# DUF6625 family protein from *Bacteroides fragilis*: worked problems in minibinder design

Target, a DUF6625 family protein (possibly one domain of it): MNINTYKKMNKICLLEPYYGTFPNYFHLWIKSASLNPNIDFYIISDSFFPYELPPNIFLINMSLGEIKERLENAIGVSIKLPQPYKLCDYKPAYGLIFDDIVSKYDYWGWCDPDIIFGDLSLIFNKETLNEFDVIGGAGSMTIFKNTDFLKRCFLYTNPSIPSFSFDEIRCTSQSMIFDEWGAVNRTT

Starting binder: QYYYFVYKIDEEEVKGASTDEILEKILKELEDEIEKADKSDDEGRGVIAMLEFLKKIQEEENN

Co-folded model of the target and the binder:
């Protein structure tokens, strides 16, 4: 039995809720993620999933309705989530929705299914993580330090940045692309 | 479309393409970008790093 005297390491999870047919290039997403073994990837879906998973990629069986219920329970108000594309507006809330997963990590975040990963150590390294609490490329992939504030920051308005409120976002079925401008801009 | 830590797929450009065709297209795009990049700056190093990473994927797909 190794004596676990390791210094605390920065543990990162990336969350990918996806519903429907996975794209024909998705095995490249999986392969490229597998070559980043220091990051754990979580695919959350109830759709047909015909892929073998490397050790750092996990499949969580969960319906879109369960995501809706989890967020509503966490924030105490109702939300609109009529189809999978609306999820982009709730990416900033993944730290609350998936708290049971995220609680095991120092950073949590999202990524898109239509990307191929490169060497993520080029951006998710000790120097960058020590300097910044929020790191990413807007909607394609972004991580947040696991703090109560950052898990809830999407609920707050930064008066220095004109934007729709989360209340406005949750009450429409239309995607407002909140993952590109919402919570990320509000964490500064 | 790419960054040195992710490459974003354009659905229209890959519609109907096989995995090999998709990967070859991306590799060609990155090789063309390297010819334009200053290899000593962050952008040039990022393109090279992404190209090397994707070549690793291509090699493993061929095994």
């Amino acid at each position: 039995m190794n004596i676990n005297t390791y210094k605390k390491m920065n543990k990162i999870c990336l969350l990918e809720p996806y519903y429907g047919t996975f794209p024909n290039y998705f095995h490249l997403w999986i392969k490229s993620a597998s070559l980043n073994p220091n990051i754990d990837f979580y695919i959350i879906s109830d759709s047909f999933f015909p892929y073998e998973l490397p050790p750092n990629i996990f499949l969580i069986n969960m319906s879109l309705g369960e995501i809706k219920e989890r967020l509503e329970n966490a924030i105490g108000v109702s939300i609109k989530l009529p189809q999978p594309y609306k999820l982009c507006d709730y990416k900033p809330a993944y730290g609350l929705i998936f708290d049971d997963i995220v609680s095991k990590y120092d950073y949590w975040g999202w990524c898109d299914p239509d990307i191929i990963f490169g060497d993520l150590s080029l951006i998710f390294n000790k120097e960058t993580l020590n300097e910044f609490d929020v790191i990413g490329g807007a909607g394609s992939m972004t991580i947040f330090k696991n703090t109560d504030f950052l898990k809830r920051c999407f609920l707050y308005t930064n008066p220095s940045i004109p934007s729709f409120s989360f209340d406005e976002i949750r009450c429409t079925s239309q995607s407002m692309i909140f993952d590109e401008w919402g919570a990320v801009n509000r964490t500064t | 479309q790419y960054y040195y830590f992710v490459y974003k797929i354009d659905e229209e450009e890959v519609k109907g393409a096989s995995t090999d065709e998709i990967l070859e297209k991306i590799l060609k795009e990155l090789e063309d970008e390297i010819e334009k990049a200053d290899k000593s700056d962050d952008e040039g190093r990022g393109v090279i790093a992404m190209l090397e990473f994707l070549k690793k994927i291509q090699e493993e797909e061929n095994n």

Nothing here was measured in a laboratory: the structures and the outcomes alike are computed by a structure prediction model.

## F5->Y + I9->L

The parent is the starting binder. Its F5, in a loop, shares a backbone-backbone H-bond with target G118 and rests its ring on target I123. I9, in the next loop, sits against target Y25, D114 and I116, and its backbone H-bonds with that of D114. What happens when F5 gains a hydroxyl and I9 becomes its isomer leucine?

Result: the mutant is predicted to bind about as well as the parent, which stays in place. Y5 keeps the G118 H-bond and I123, and adds contact with target L120 and M141. L9 reproduces every contact of I9. A likely reason for the small effect is that both substitutions preserve the size and largely greasy character of the originals.

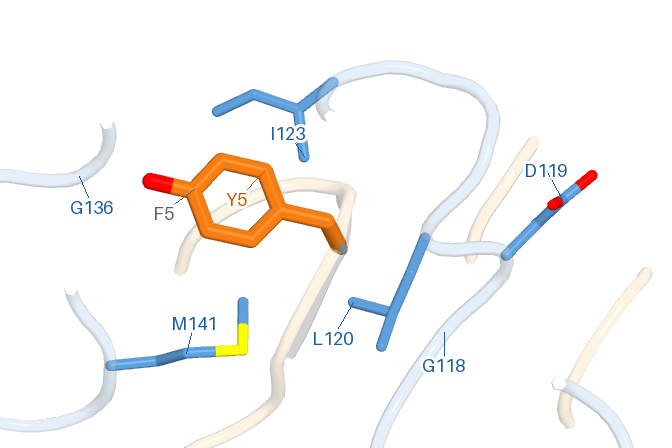
Close-up of F5->Y, with the old side chain in gray, the new one in orange and target residues including G118, L120, I123 and M141 in blue. Throughout, dashed lines are the polar contacts of just the one model drawn; the text goes by what most predictions agree on, which may be fewer bonds.

## Y4->G + F53->P + E60->N

The parent is still the starting binder. Y4, in a loop, lies on target L122. On helix 2, F53 covers target L35, F117, G118 and D119, while E60 forms a salt bridge with target K31. How does the interface cope with three smaller residues?

Result: the mutant is a poorer predicted binder, and the parent stays. G4 and N60 hold no lasting contact with the target, and P53 keeps only G118. M50 and V6 each pick up F117, but T19 loses its H-bond to target H27. The probable cause is lost contact surface, though the trio doesn't show which substitution costs most.

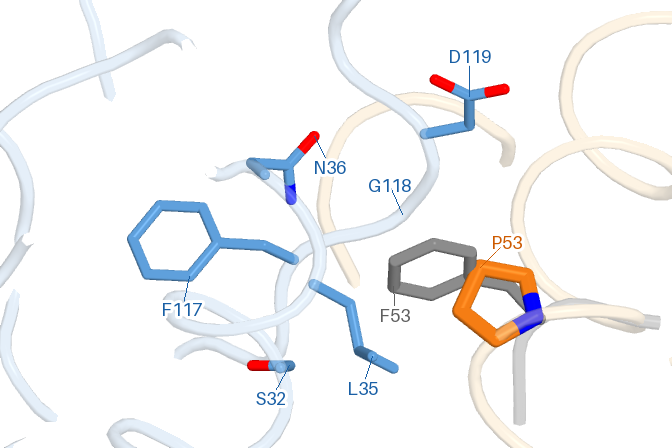
Close-up of F53->P, with target residues including L35, F117, G118 and D119.

## V6->F + T19->N

In the same parent, V6 lies on strand 2 against target I115 and M141. T19, at the start of helix 1, H-bonds to target H27 and also touches L28. Is a larger, aromatic residue at 6 worth having, alongside an amide at 19?

Result: the mutant comes out ahead in the prediction and becomes the new parent, carrying F6 and N19 forward. F6 keeps I115 and M141 and reaches target S140 as well. N19 retains L28 but gives up H27, which the binder's E61 now contacts. The larger greasy surface of F6 plausibly helps, but the two substitutions are not separated.

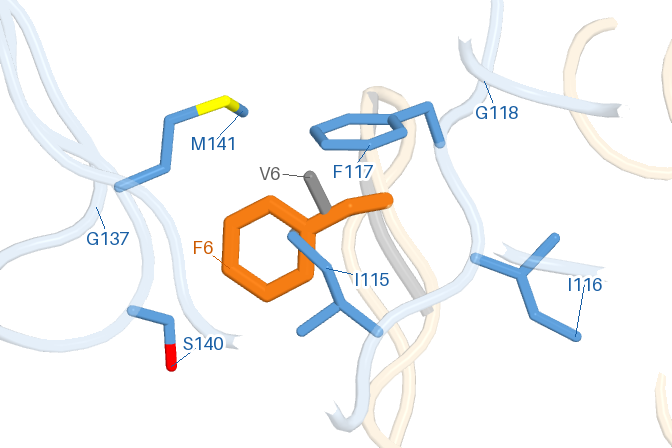
Close-up of V6->F, with target residues including I115, S140 and M141.

## I9->K + N19->W + E60->F

In the new parent, I9 still nestles against target Y25, D114 and I116, N19 leans on target L28, and E60 pairs its charge with target K31. Can this surface take a charged residue at 9 and large aromatics at 19 and 60?

Result: the combination is predicted to be severely damaging, and the parent stays. The model doesn't settle on a reliable placement for the mutant, so no new contacts can be read. One plausible contributor is that F60 has no charge to offer K31, but the blame can't be divided among the three.

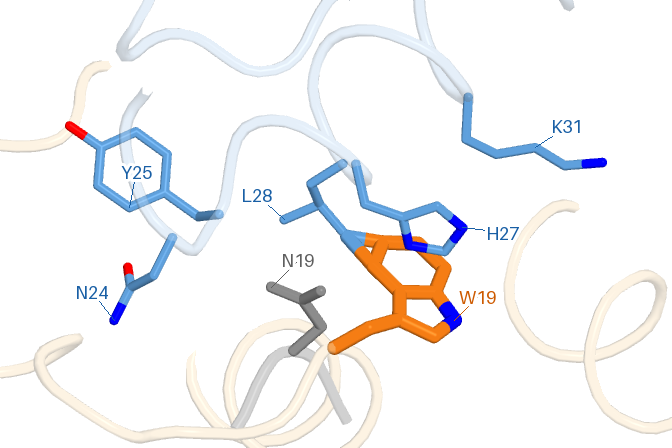
Close-up of N19->W, with target residues N24, Y25, H27, L28 and K31.

## I9->Y + F53->V

I9 has the same neighbors as before, including its backbone H-bond with D114. F53 now spans target S32, L35, F117, G118 and D119. What follows if the aromatic ring leaves position 53 and one arrives at position 9?

Result: the mutant is predicted to bind much more weakly, so the parent is kept. Y9 holds all of I9's contacts and adds target I115. V53, by contrast, reaches only S32 and G118. M50 gains F117 and L54 gains I116, while E11 drops its packing against Y25. The shrunken contact at 53 is the likelier problem, since valine is much smaller than phenylalanine, but this pairing can't prove it.

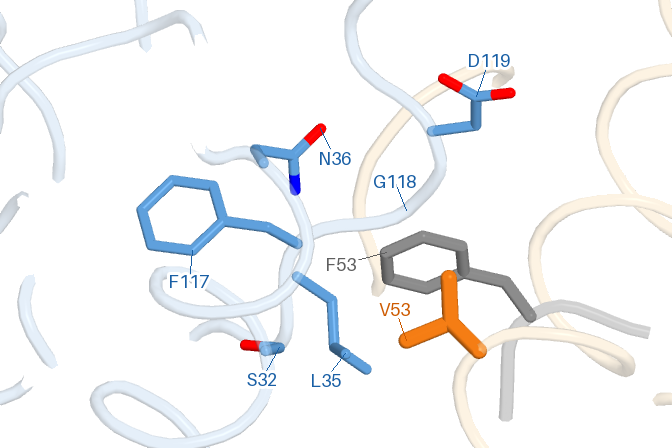
Close-up of F53->V, with target residues including S32, L35, F117, G118 and D119.

## F5->Y + I9->L + L54->M

The first pair of substitutions returns, now in the parent with F6 and N19. F5 touches target I123, and I9 touches Y25, D114 and I116. The addition is on helix 2, where L54 only grazes target I116. Does the trio behave as the pair did?

Result: the mutant is a better predicted binder and becomes the parent, so Y5, L9 and M54 are carried forward. Y5 again adds L120 and M141 while keeping its backbone H-bond with G118, and L9 again matches I9. M54 makes fuller contact with I116, and N19 gains an H-bond to the backbone of target N24. Methionine's longer side chain may help, but the changed background could matter just as much.

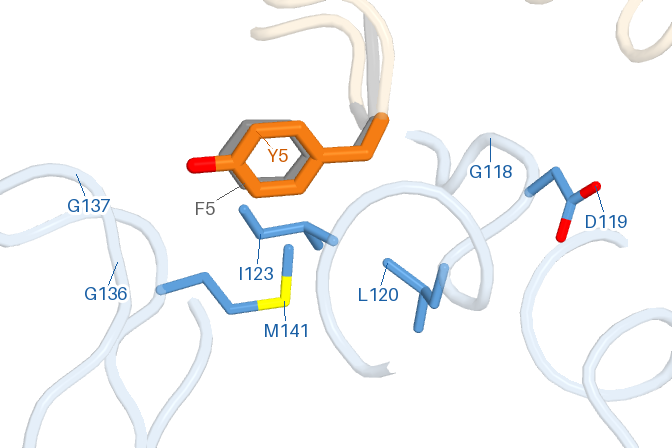
Close-up of F5->Y, with target residues including G118, L120, I123 and M141.

## Y2->M + S18->T

Y2, on strand 1, and S18, in the loop before helix 1, have no lasting contact with the target in the parent. Do substitutions at such positions register at all?

Result: the pair is predicted to be tolerated, with no real change, and the parent stays. M2 brushes target G136, G137 and M141, and T18 still touches nothing. Such faint contact probably adds too little to matter.

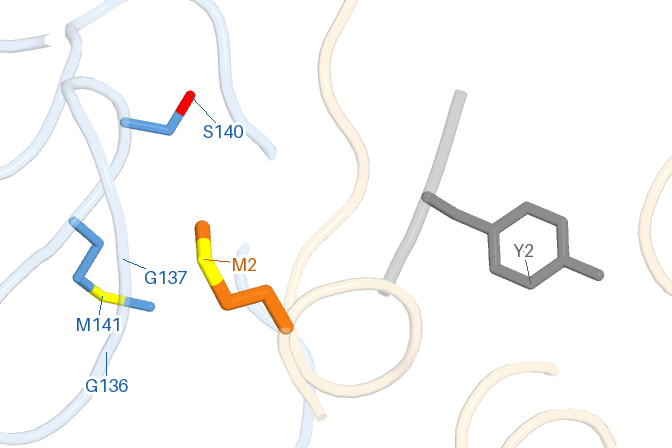
Close-up of Y2->M, with the old binder laid onto the new pose and target residues G136, G137, S140 and M141.

## S18->T + E35->A

S18->T is tried again, this time with E35->A on helix 1. Neither S18 nor E35 meets the target. Does removing a distant negative charge shift the balance?

Result: the mutant ranks level with the parent, which is retained. T18 and A35 remain clear of the target, which is the simplest explanation for the flat outcome.

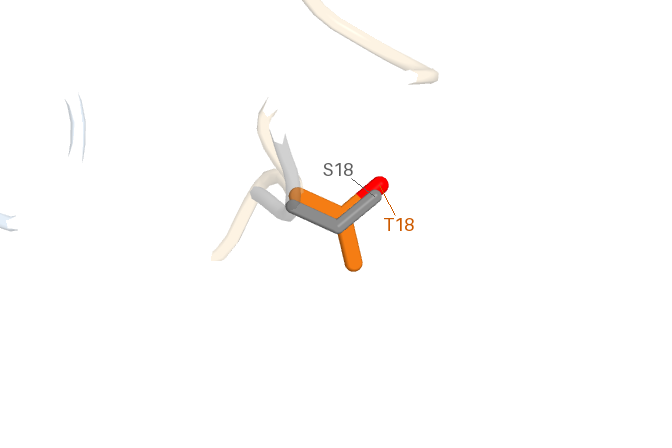
Close-up of S18->T, where no target residue is close enough to be drawn.

## F6->Y + A49->W + E61->K

F6 covers target I115, S140 and M141. On helix 2, A49 skims target L122, and E61 both H-bonds to and packs against target H27. What do a hydroxyl at 6, a large ring at 49 and a reversed charge at 61 do together?

Result: the mutant falls far behind in the prediction, and the parent stays. Y6 keeps all three of F6's contacts, and W49 gains L35, G118 and D119. K61, however, loses H27. Elsewhere L9 lets go of I116, and both N19 and I22 let go of L28. The bulk of W49 may be disturbing its surroundings, but the contacts don't settle which substitution is responsible.

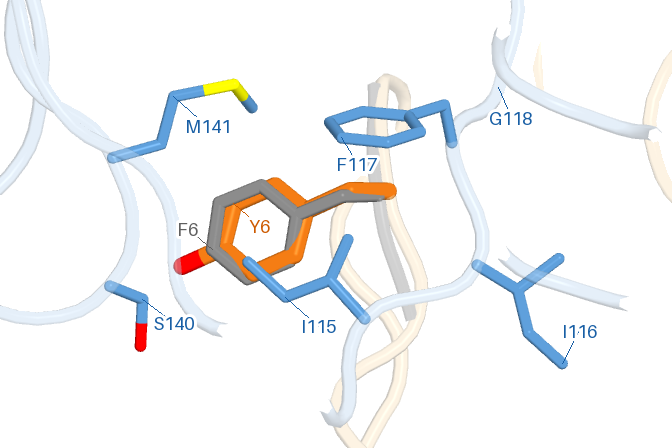
Close-up of F6->Y, with target residues including I115, S140 and M141.

## V14->I + K28->Q

V14, in a loop, rests on target Y25. K28, on helix 1, has no target contact. Does one extra carbon at 14 improve the fit?

Result: the mutant is expected neither to help nor to hurt, and the parent stays. I14 sits on Y25 just as V14 does, and Q28 remains free of the target. Valine and isoleucine are similar greasy residues, which fits the unchanged ranking.

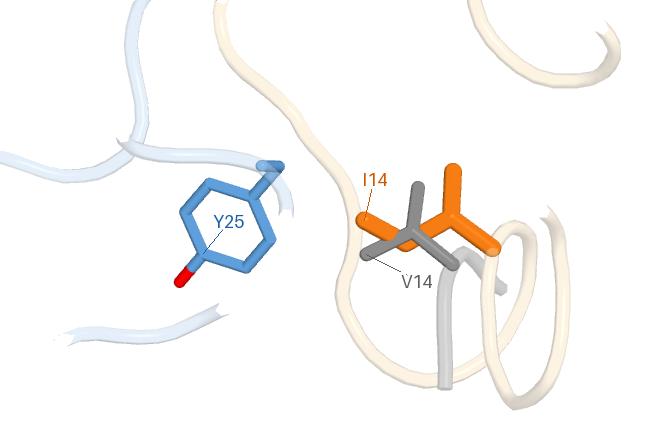
Close-up of V14->I, with target residue Y25.

## N19->G + M54->L + I57->V

N19 H-bonds to the backbone of target N24 and touches L28. M54 lies on target I116, and I57, further along helix 2, on target S32. How much depends on these three side chains?

Result: the trio is predicted to be tolerated, with little change, and the parent stays. G19 only skims H27 and L28, and L54 lightly meets I116 and F117. V57 touches K31, S32 and L35. E61 gains L28 and K31, while E11 loses its H-bond to Y25. The new contacts probably offset the lost ones.

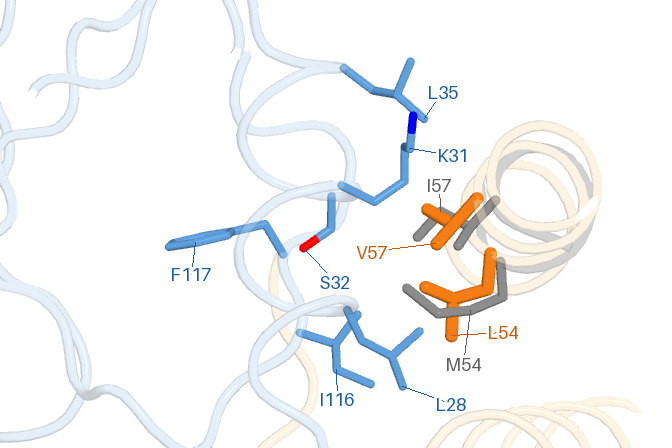
Close-up of M54->L and I57->V, with target residues L28, K31, S32, L35, I116 and F117.

## E11->L + K28->Q + D38->E

E11, in a loop, H-bonds to and packs on target Y25, yet its negative charge lies near that of target D114. K28 and D38 are away from the target. Is E11 better charged or greasy?

Result: the prediction separates mutant and parent hardly at all, and the parent stays. L11 still covers Y25, without the H-bond. Relief from the like charge of D114 may make up for that loss. Q28 and E38 make no contact.

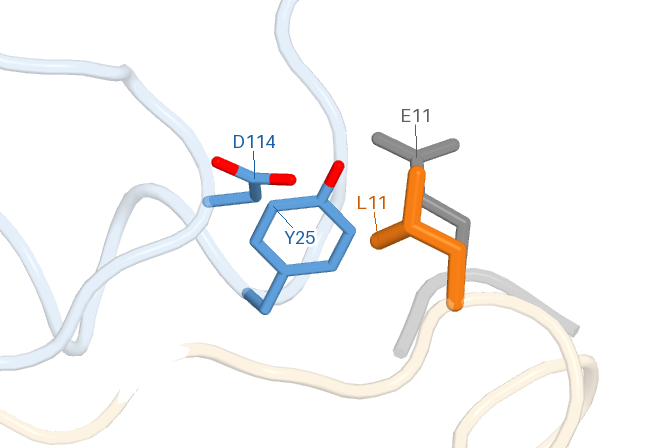
Close-up of E11->L, with target residues Y25 and D114.

## F6->V + K56->Y + I57->E

F6 touches target I115, S140 and M141, K56 lies along target L35, and I57 meets S32. Can a new negative charge at 57, near target K31, pay for changes at 6 and 56?

Result: the mutant is a far poorer predicted binder, and the parent stays. E57 does form a salt bridge with K31, but V6 loses S140 while gaining F117, and Y56 loses L35. N19's H-bond to N24 and E61's packing on H27 also vanish. Trading a greasy residue for a charged one at 57 may be costly, though the three effects are tangled.

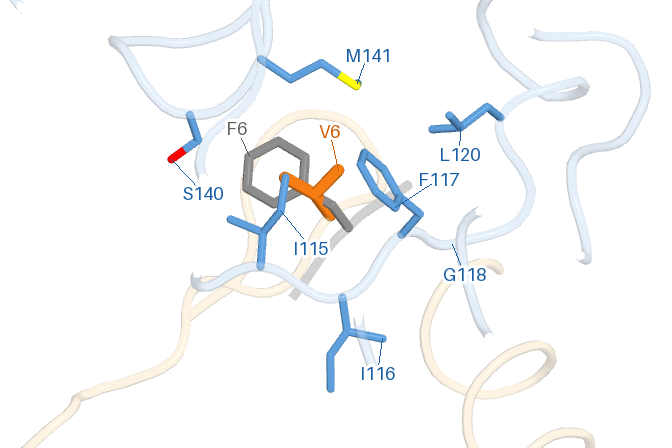
Close-up of F6->V, with target residues including I115, F117, S140 and M141.

## Y5->H + L9->H + I22->L

Y5 covers target L120, I123 and M141, L9 covers Y25, D114 and I116, and both make backbone H-bonds to the target. I22, on helix 1, touches target L28. Will histidines serve at 5 and 9?

Result: the mutant is predicted to be much the weaker binder, and the parent stays. The binder shifts on the target. H5 now H-bonds to D114 and touches I115, H9 has no lasting contact, and F6 loses all three of its partners. Y2 takes up a backbone H-bond with G118, while L22 keeps L28. Histidine is more polar than leucine, so it probably suits the greasy side of site 9 poorly.

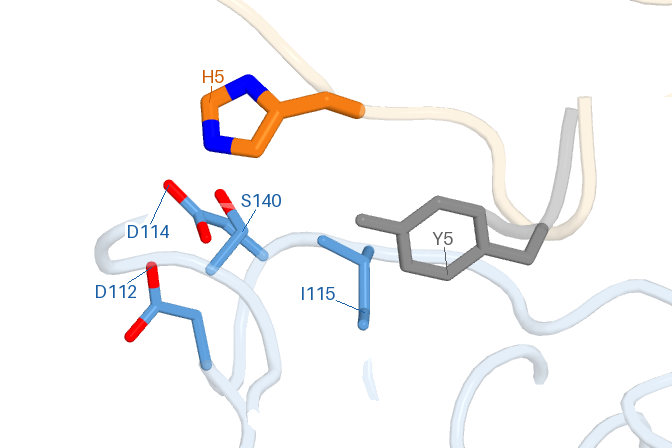
Close-up of Y5->H, with the old binder laid onto the new pose and target residues D112, D114, I115 and S140.

## Y5->F + V14->I

Y5 touches L120, I123 and M141, and V14 rests on Y25. Does removing the hydroxyl at 5 undo anything?

Result: the mutant is about equal to the parent in the prediction, and the parent stays. F5 keeps the backbone H-bond with G118 and the contact with I123, but not L120 or M141. I14 stays on Y25. An aromatic ring at 5 seems to be enough, with or without the hydroxyl.

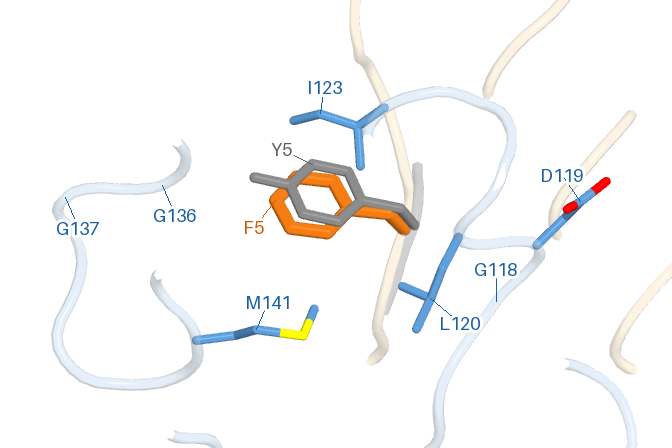
Close-up of Y5->F, with target residues including G118, L120, I123 and M141.

## F6->L + L9->F

F6 covers I115, S140 and M141, and L9 covers Y25, D114 and I116. Can the aromatic and aliphatic residues trade places?

Result: the swap is expected to hurt, and the parent stays. L6 keeps I115 and M141 but loses S140. F9 retains all of L9's contacts and adds I115, while N19 loses its H-bond to N24. Leucine's smaller, non-aromatic side chain may serve less well at 6, but these modest contact changes don't fully explain the drop.

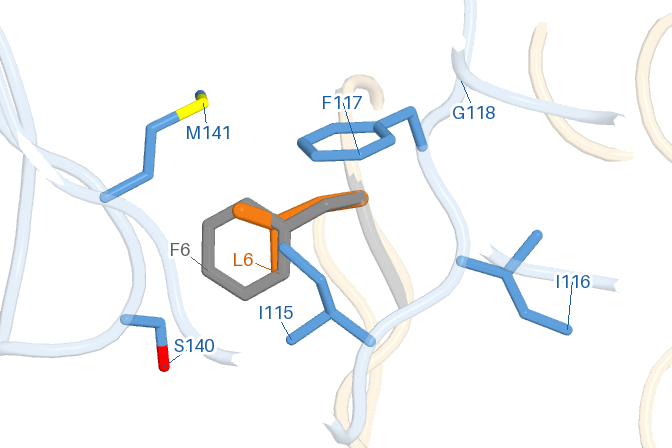
Close-up of F6->L, with target residues including I115, S140 and M141.

## The final design

The last parent is the overall best, and it is a better predicted binder than the start. It carries F5->Y, V6->F, I9->L, T19->N and L54->M.

Final binder: QYYYYFYKLDEEEVKGASNDEILEKILKELEDEIEKADKSDDEGRGVIAMLEFMKKIQEEENN

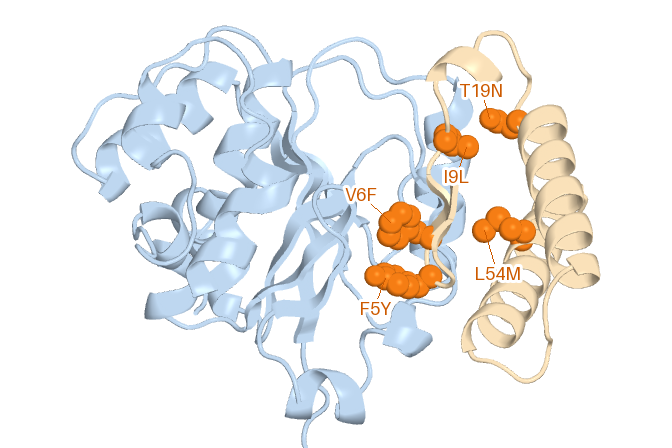
The whole final complex, with the target in pale blue, the binder in pale orange and the side chains that differ from the start as orange spheres.

## What this target wants from a binder

The predictions favor a greasy strand edge and helix face, framed by well-placed charges. At position 6, phenylalanine over target I115, S140 and M141 is the best choice seen; mutants with tyrosine, valine or leucine there all fall behind, though always with other substitutions. Position 5 accepts phenylalanine or tyrosine, while histidine appears only in a mutant that shifts and fares badly. Position 9, beside Y25, D114 and I116, suits isoleucine or leucine; lysine, tyrosine, histidine and phenylalanine all occur in losing combinations.

On helix 2, keep F53 against L35, F117, G118 and D119, since both mutants that shrink it do worse. Position 57 tolerates isoleucine or valine, and glutamate there is a risk even with a salt bridge to K31. Leucine and methionine both serve at 54. E60 pairs with K31, and both mutants lacking that charge lose ground, again in company. K8 pairs with D112 and D114 throughout; it is never varied, so keeping it is sensible but untested.

Other places are forgiving. Valine or isoleucine suits 14, and glutamate or leucine suits 11, against Y25. Position 19 tolerates glycine in one combination. Substitutions at 2, 18, 28, 35 and 38, which have little or no target contact, barely register. Avoid, above all, stacking several changes onto the core positions at once: the predicted losses are often large, and their causes hard to separate.